Researcher: A binder for the Catenuloplanes thiol-disulfide isomerase/thioredoxin faces a site made mostly of loops, where nonpolar side chains sit among charges and backbone polar groups. Covering it means displacing water from both kinds of surface.

The target is: MGAALLALSACVSPPESWVEAAPPAASSGPPAASSGAPATASSPPAPRPEPTGPVPELLTFTGTTLDGKTFDGTSLAHRPAVLWFWAPWCATCASQGWTVAKEAPRYADRVPIVGVAGLSTDTAAMNKFVADYGIGGVPQINDGAGELWTRFEVTRQSYYVMLDASGTVVHKGWLDDQDLVAWLDRLAA

The starting minibinder is: QREYSFEELDRMYDEFAEDMRRRGLSDEEIARGMFEFFFLLRNGYSIETARSALEELIRRLRRR

Computed backbone of the complex, before any changes:
């Protein structure tokens, strides 16, 4: 009798389709020697300084995005980041989605925002949520199993987790739109 | 399978988290319990049964 707790990780991961969330912004063709390589000062800026030091343990995770790609949590190391935890049935999360869609591109190089979908295994509903609120330009991790919610100790949908450049959680909880922007400005400074 | 409204889910998770916190569980344990609770409801268990199963899980976790 005792094994009633079986996580029943019954299945590896359900085979899911996600195509609706994929951004269609495929530019045509590769950047073949197209621009006489403006090796000049107008070249794209150099990457951020090479990360040095160990990756914070909290960021040593991987996830699968709603569009089927691997998301490597270590890519968030050595700069601030925001994780946004949501569920497709959550009205508060839907309201937040409009603001995330507007603000995330403005901060993408300084403070990436990453969505973490949970408390649902309905991938179609998750993808519809992403499409409905225009947040497909933000990486969206399918955390239907709750591993990231558990890792970041998130106990409610609609929470933001704010990480500083050292990977330390400096805020966790709900924020209205103005407070979210204030936090993004603070982290980007 | 019963579909729960947003308001019902929000209330159930708030009550669940409050109960778990009162019993001394960490936020990590509460988050894990939320997903176990969710999976039980999705598998057709009543709220009462799912809550009882989680209390048994909590007792197990606290013995560690």
């Amino acid at each position: 009798m005792g094994a009633a707790l079986l996580a029943l990780s019954a299945c590896v991961s359900p085979p899911e389709s996600w195509v609706e969330a994929a951004p269609p912004a495929a530019s045509s063709g590769p950047p073949a020697a197209s621009s006489g390589a403006p090796a000049t000062a107008s070249s794209p800026p150099a990457p951020r300084p090479e990360p040095t030091g160990p990756v914070p343990e909290l960021l040593t995770f991987t996830g699968t995005t709603l569009d089927g790609k691997t998301f490597d949590g270590t890519s968030l190391a050595h700069r601030p980041a925001v994780l946004w935890f949501w569920a497709p049935w959550c009205a508060t999360c839907a309201s937040q989605g409009w603001t995330v869609a507007k603000e995330a591109p403005r901060y993408a190089d300084r403070v990436p925002i990453v969505g973490v979908a949970g408390l649902s295994t309905d991938t179609a509903a998750m993808n519809k949520f992403v499409a409905d609120y225009g947040i497909g330009g933000v990486p969206q991790i399918n955390d239907g199993a709750g591993e990231l919610w558990t890792r970041f100790e998130v106990t409610r949908q609609s929470y933001y987790v704010m990480l500083d450049a050292s990977g330390t959680v400096v805020h966790k909880g709900w924020l209205d739109d103005q407070d979210l922007v204030a936090w993004l400005d603070r982290l980007a400074a | 399978q019963r579909e729960y409204s947003f308001e019902e889910l929000d209330r159930m998770y708030d009550e669940f988290a409050e109960d778990m916190r009162r019993r001394g569980l960490s936020d990590e344990e509460i988050a894990r319990g939320m997903f176990e609770f969710f999976f039980l409801l999705r598998n057709g268990y009543s709220i009462e049964t799912a809550r009882s199963a989680l209390e048994e899980l909590i007792r197990r976790l606290r013995r560690r």

Modeller: All structures and outcomes here are model predictions, unverified by measurement. Initially, binder helix 1 lies against target W89 and R156, while helix 2 reaches target L119 and the stretch from A145 to T155. Each round modifies the working design, the best so far.

Researcher: What happens in round 1, with D10->N and R60->D?

Modeller: Predicted affinity falls sharply, leaving no reliable pose. In helix 1, binder D10 forms a salt bridge with target R156 and a hydrogen bond with target Q157. Asparagine removes that charge, but the charge reversal in helix 3 may also matter, although binder R60 has no stable target contact.

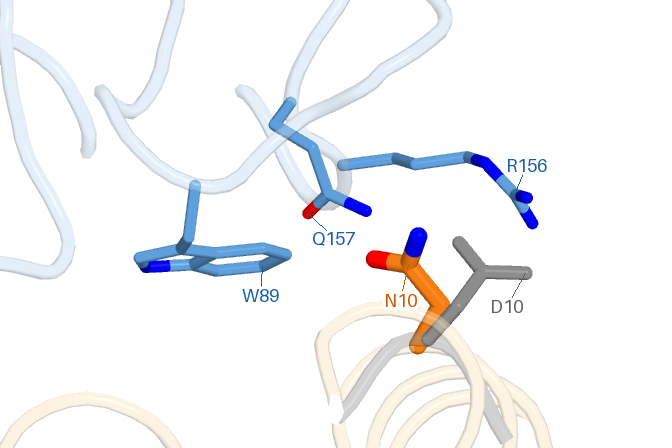
D10->N is shown near target W89, R156 and Q157, with the old side chain gray, the new one orange and target residues blue. Each close-up shows one of several predicted models, with close polar atoms joined by dashes; only those that persist from model to model count as bonds in the text.

Researcher: How about D14->E with D27->E?

Modeller: The pair is predicted to be very damaging. Beforehand, binder D14 pairs with target R156, and binder D27 in helix 2 rests against target E153 and T155. Both charges are preserved, so extra length may be the trouble, but the variant's placement is too uncertain to tell.

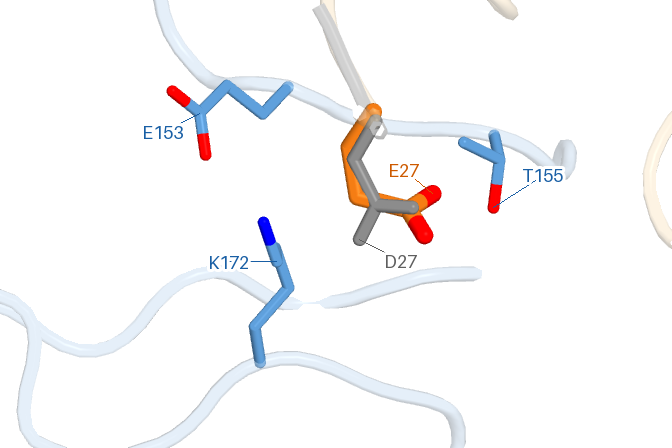
D27->E is shown with target E153, T155 and K172.

Researcher: And D14->E with A31->S?

Modeller: This greatly underperforms in silico, with no dependable binding arrangement. Binder A31, in helix 2, only grazes target W149, T150, V154 and T155. A hydroxyl might be poorly satisfied there, though D14->E, shared with the previous round, could account for both losses.

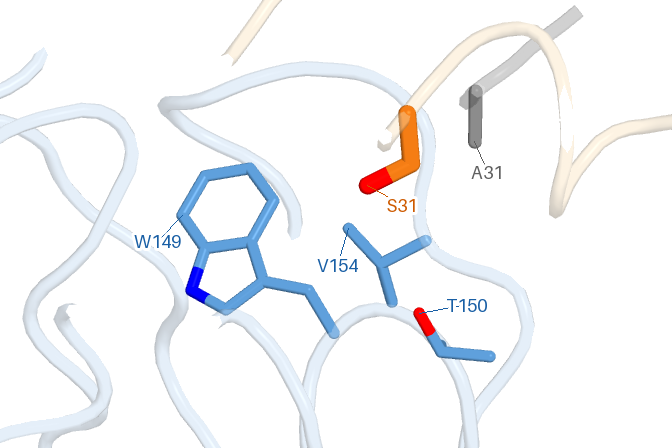
A31->S is shown with target W149, T150 and V154.

Researcher: What do D27->L and R32->H do in round 4?

Modeller: They are expected to reduce affinity severely. Leucine removes the binder's charge beside target E153 and T155, while histidine shortens and largely neutralizes a helix 2 side chain touching target T150. Without a trustworthy pose, the cause stays unresolved.

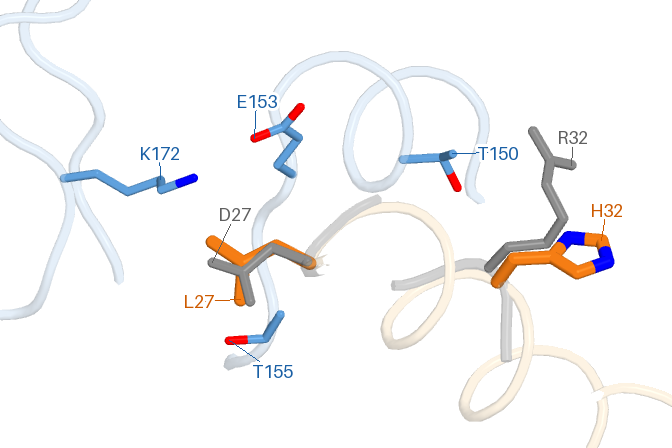
D27->L and R32->H are shown with target T150, E153 and T155.

Researcher: What about R42->E alone?

Modeller: Predicted affinity rises, and this becomes the working design. In helix 2, binder R42 hardly reaches target T121, whereas glutamate hydrogen bonds to both its side chain and backbone. The binder shifts, and its F38 loses contact with that threonine. The loop probably favors a hydrogen bond acceptor over arginine's donors.

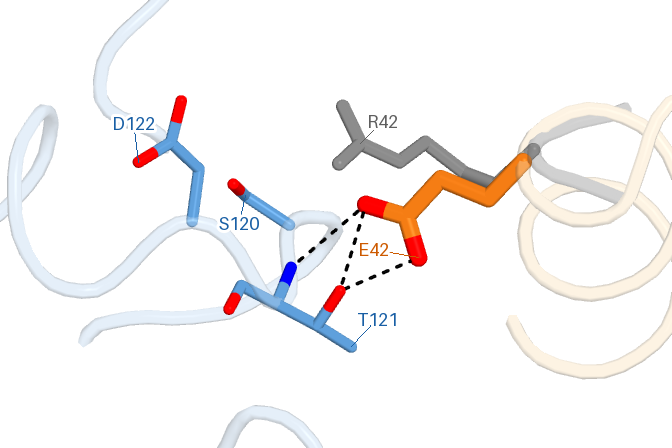
R42->E is shown with target S120, T121 and D122.

Researcher: Round 6 combines F35->R and Y45->D. How does it fare?

Modeller: It is predicted to be highly damaging, and no credible complex emerges. Binder F35, in helix 2, nestles among target G118, L119, G144, A145, G146 and W149. Exchanging that flat, nonpolar ring for a charge is probably costly. Binder Y45, in a loop, lacks a consistent target contact, but its replacement may contribute.

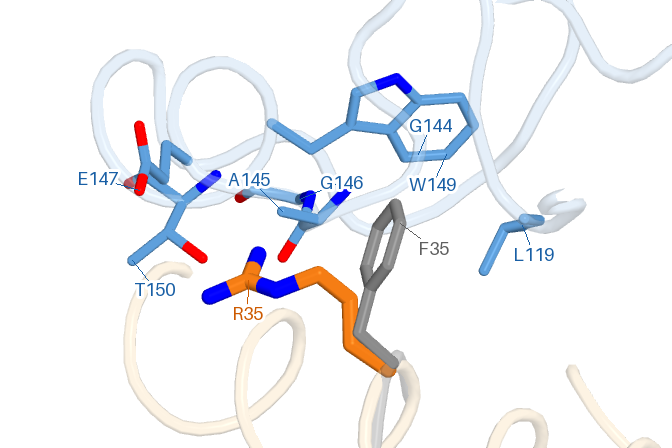
F35->R is shown with target L119, A145, G146 and W149.

Researcher: What follows from F6->N and A31->V?

Modeller: Predicted affinity falls. In helix 1, binder N6 keeps phenylalanine's contact with target W89 and adds a hydrogen bond to its backbone, while binder V31 meets target T155 more closely than alanine. However, the pose shifts: binder D10 loses its salt bridge to target R156, and binder D27 approaches the like charge of target E153. These contacts do not clearly explain the decline.

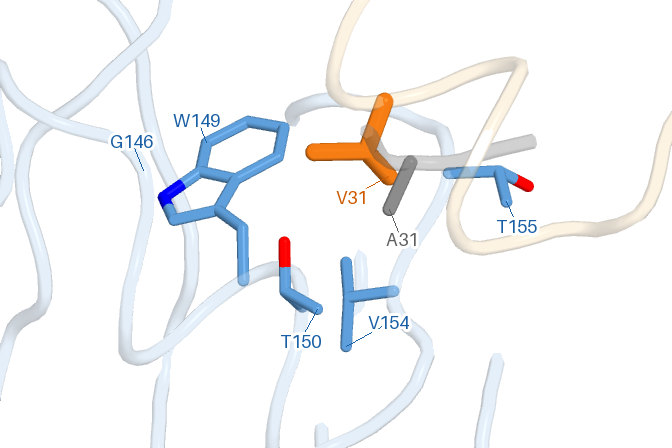
A31->V is shown with target W149, T150 and T155.

Researcher: And A31->V with F38->A?

Modeller: This outperforms the working design in silico, and both replacements are kept. Valine now fits against target W149, T150 and T155, plausibly filling space that alanine leaves. Further along helix 2, binder A38 retains the contact with target L119 but gives up target S120. Removing the ring may let the helix settle differently, though neither replacement is isolated. The same salt bridge loss and like-charge approach occur as in round 7, so they alone cannot explain that result.

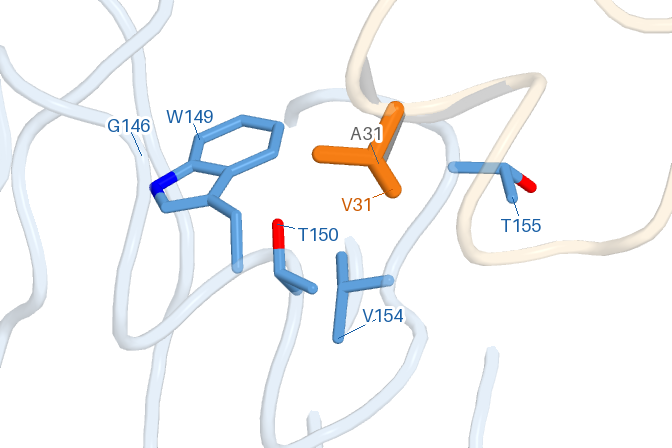
A31->V is shown with target G146, W149, T150 and T155.

Researcher: Round 9 brings D10->E, M34->I and F35->L. What is the result?

Modeller: Predicted affinity falls steeply. Binder D10 by now hydrogen bonds to target A91, T92 and Q157; glutamate keeps the first two partners but loses Q157. In helix 2, isoleucine retains methionine's contact with target L119 but loses target T155. Leucine touches target L119 and S120, abandoning the rest of the ring's pocket. That vacancy is a plausible cause, and new contacts elsewhere do not compensate.

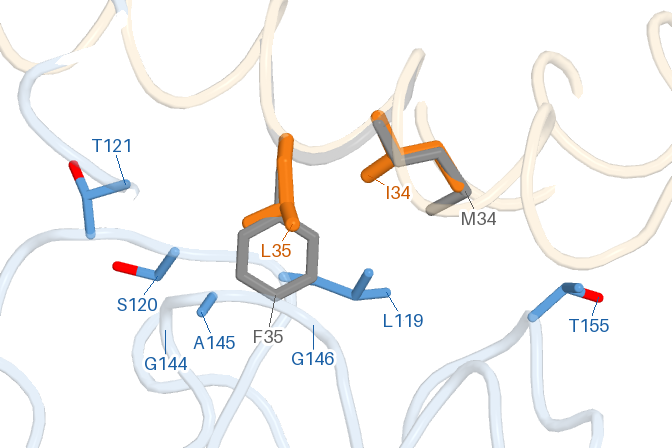
F35->L and M34->I are shown with target L119, S120, A145 and T155.

Researcher: How do E7->K, D27->P and E42->P compare?

Modeller: Together they are expected to reduce affinity. Binder P42 loses glutamate's hydrogen bonds to target S120 and T121, and binder P27 keeps target E153 but loses target T155. In helix 1, lysine gives up a faint contact with target A91. Proline lacks a backbone hydrogen bond donor, so helix 2 may also be disturbed.

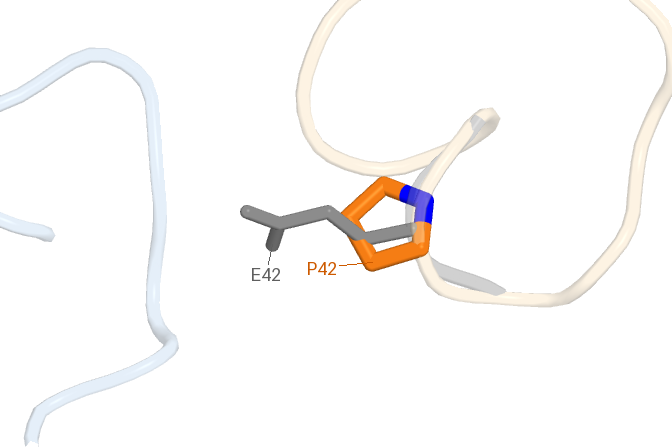
E42->P is shown, with no target residue close enough to be drawn.

Researcher: What about A17->L, E42->T and N43->F?

Modeller: That set underperforms badly in silico and cannot be placed reliably. Threonine may be too short to preserve glutamate's bonds to target S120 and T121. Leucine could crowd target T155 and R156, which binder A17 skims from helix 1. Binder N43 has no persistent target contact, leaving phenylalanine's role unclear.

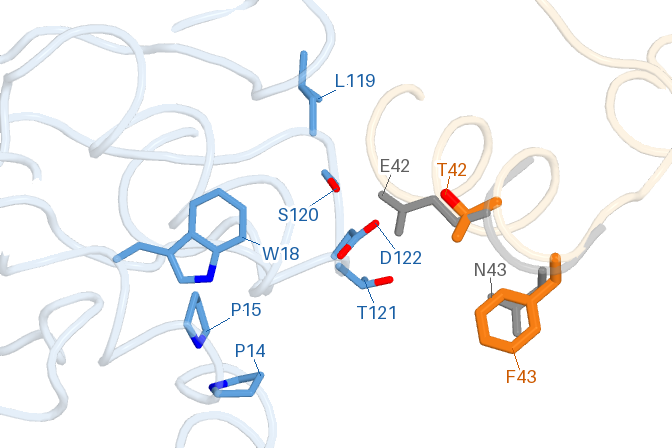
E42->T and N43->F are shown with target W18, S120 and T121.

Researcher: Round 12 is V31->D alone. What happens?

Modeller: It is predicted to be severely damaging, with no convincing pose. Valine sits against target W149, T150 and T155. Aspartate is similar in size, so the likely penalty is stripping water from a charge in that sheltered spot.

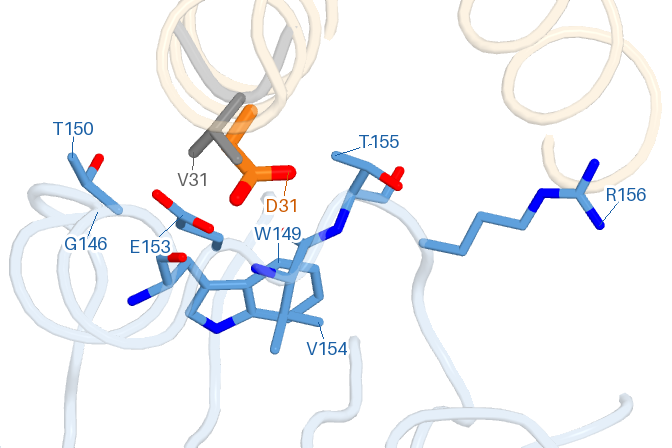
V31->D is shown with target W149, T150, E153 and T155.

Researcher: And F39->I?

Modeller: It is predicted to be tolerated, with essentially no change, and the working design keeps phenylalanine. From helix 2, the ring touches target W18, whereas isoleucine just brushes target T121. This aromatic contact appears dispensable.

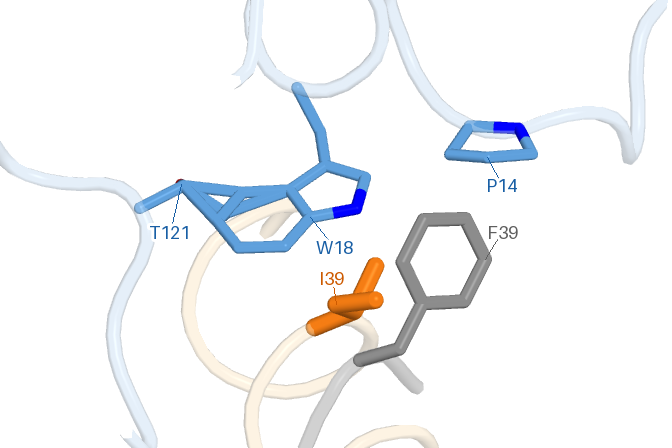
F39->I is shown with target P14, W18 and T121.

Researcher: What comes of F6->N, R32->Q and M34->L?

Modeller: They are expected to enhance affinity, and all three carry forward. Binder N6 preserves contacts with target W89 and A91 and adds a hydrogen bond to the tryptophan's backbone. Binder Q32 reaches target V19, where arginine by now has no regular partner. Binder L34 keeps target T155 but releases target L119, and binder D14 loses its salt bridge. Since F6->N also appears in round 7's decline, its hydrogen bond guarantees no gain.

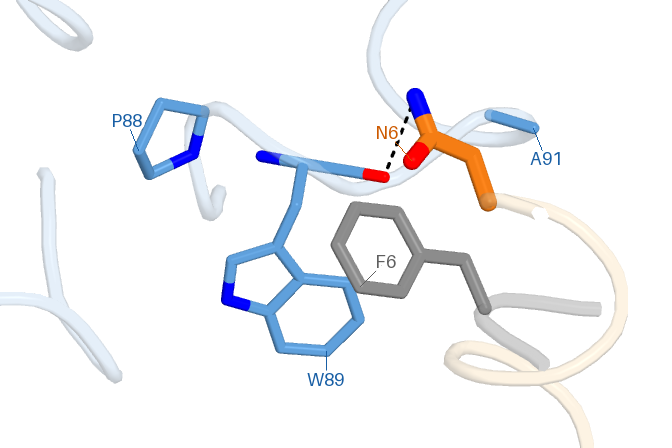
F6->N is shown with target P88, W89 and A91.

Researcher: Round 15 pairs L34->F with F35->Y. How does that do?

Modeller: Predicted affinity falls a long way, despite added contacts. Binder F34 reaches target L119 as well as T155. Binder Y35 hydrogen bonds to the backbone of target L119 and D143, but loses the contact phenylalanine now has with target W18. The pose shifts, and binder D10 loses target C90 and its bond to target A91. Extra bulk on helix 2 may disturb helix 1's fit.

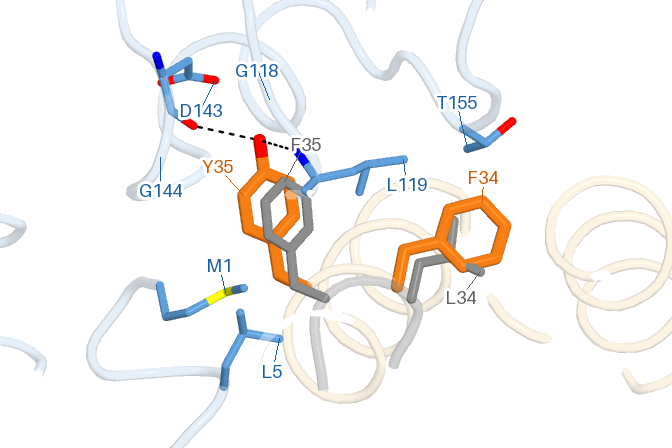
L34->F and F35->Y are shown with target G118, L119, D143 and T155.

Researcher: What about N6->D with V31->S?

Modeller: The pair underperforms in silico. Aspartate cannot donate asparagine's hydrogen bond to the target W89 backbone. Serine bonds to target T150 and V154 but surrenders valine's contacts with target W18, W149 and T155. The polar bonds may not repay the lost packing, although either replacement could be responsible.

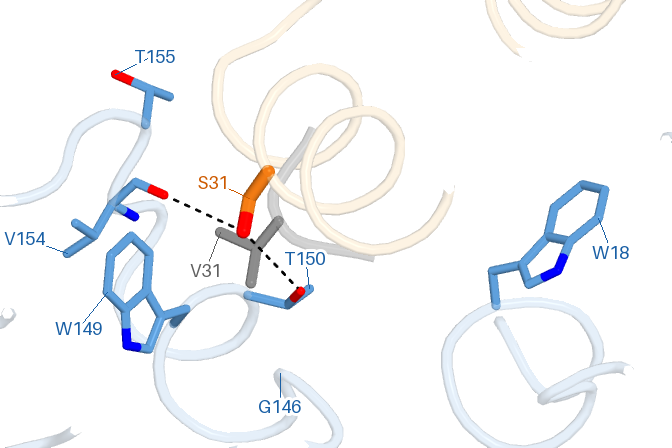
V31->S is shown with target W18, W149, T150 and V154.

Researcher: And E28->K with E36->Y?

Modeller: This helix 2 pair is predicted to be advantageous and is kept. Lysine retains glutamate's contact with target T150, hydrogen bonds to its backbone and touches target E153, whose charge should suit it. Tyrosine lies against target P14 and W18, where glutamate scarcely reaches the tryptophan. The pose shifts, restoring binder D14's salt bridge to target R156. Neither replacement earns sole credit.

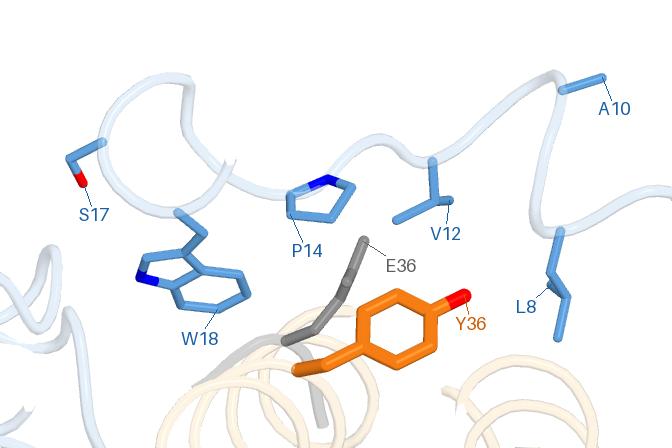
E36->Y is shown with target V12, P14 and W18.

Researcher: Which design is best overall?

Modeller: The one carrying F6->N, E28->K, A31->V, R32->Q, M34->L, E36->Y, F38->A and R42->E. It far outperforms the start in silico, with a confidently predicted interface.

Its sequence is: QREYSNEELDRMYDEFAEDMRRRGLSDKEIVQGLFYFAFLLENGYSIETARSALEELIRRLRRR

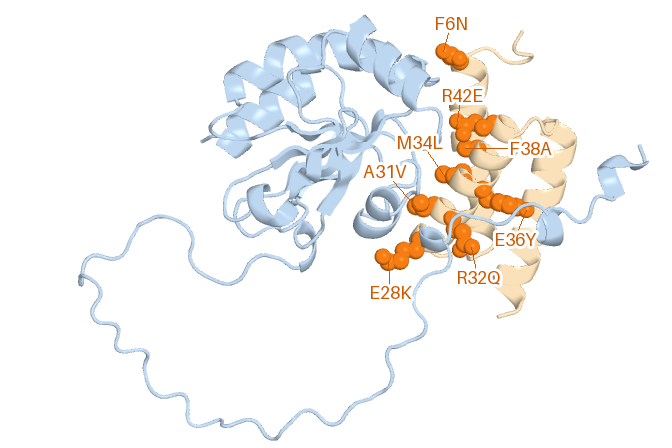
The final complex is shown with the target pale blue, the binder pale orange and side chains that differ from the start as orange spheres.

Researcher: What does this target want from a binder?

Modeller: Most clearly, the predictions favor a compact nonpolar side chain at binder position 31, against target W149, and glutamate at binder position 42, bonding to target S120 and T121. Combined replacements suggest keeping binder F35 in its glycine-lined pocket, D10 by target A91 and T92, and D14 by target R156. They also support binder N6, K28, Q32, L34, Y36 and a small A38 in combination, while position 39 accepts isoleucine.

The predictions disfavor aspartate at binder position 31. Less certainly, they argue against arginine, leucine or tyrosine at 35, prolines in helix 2, and longer acids at 10 and 14. Added hydrogen bonds appear useful only when the surrounding packing still fits.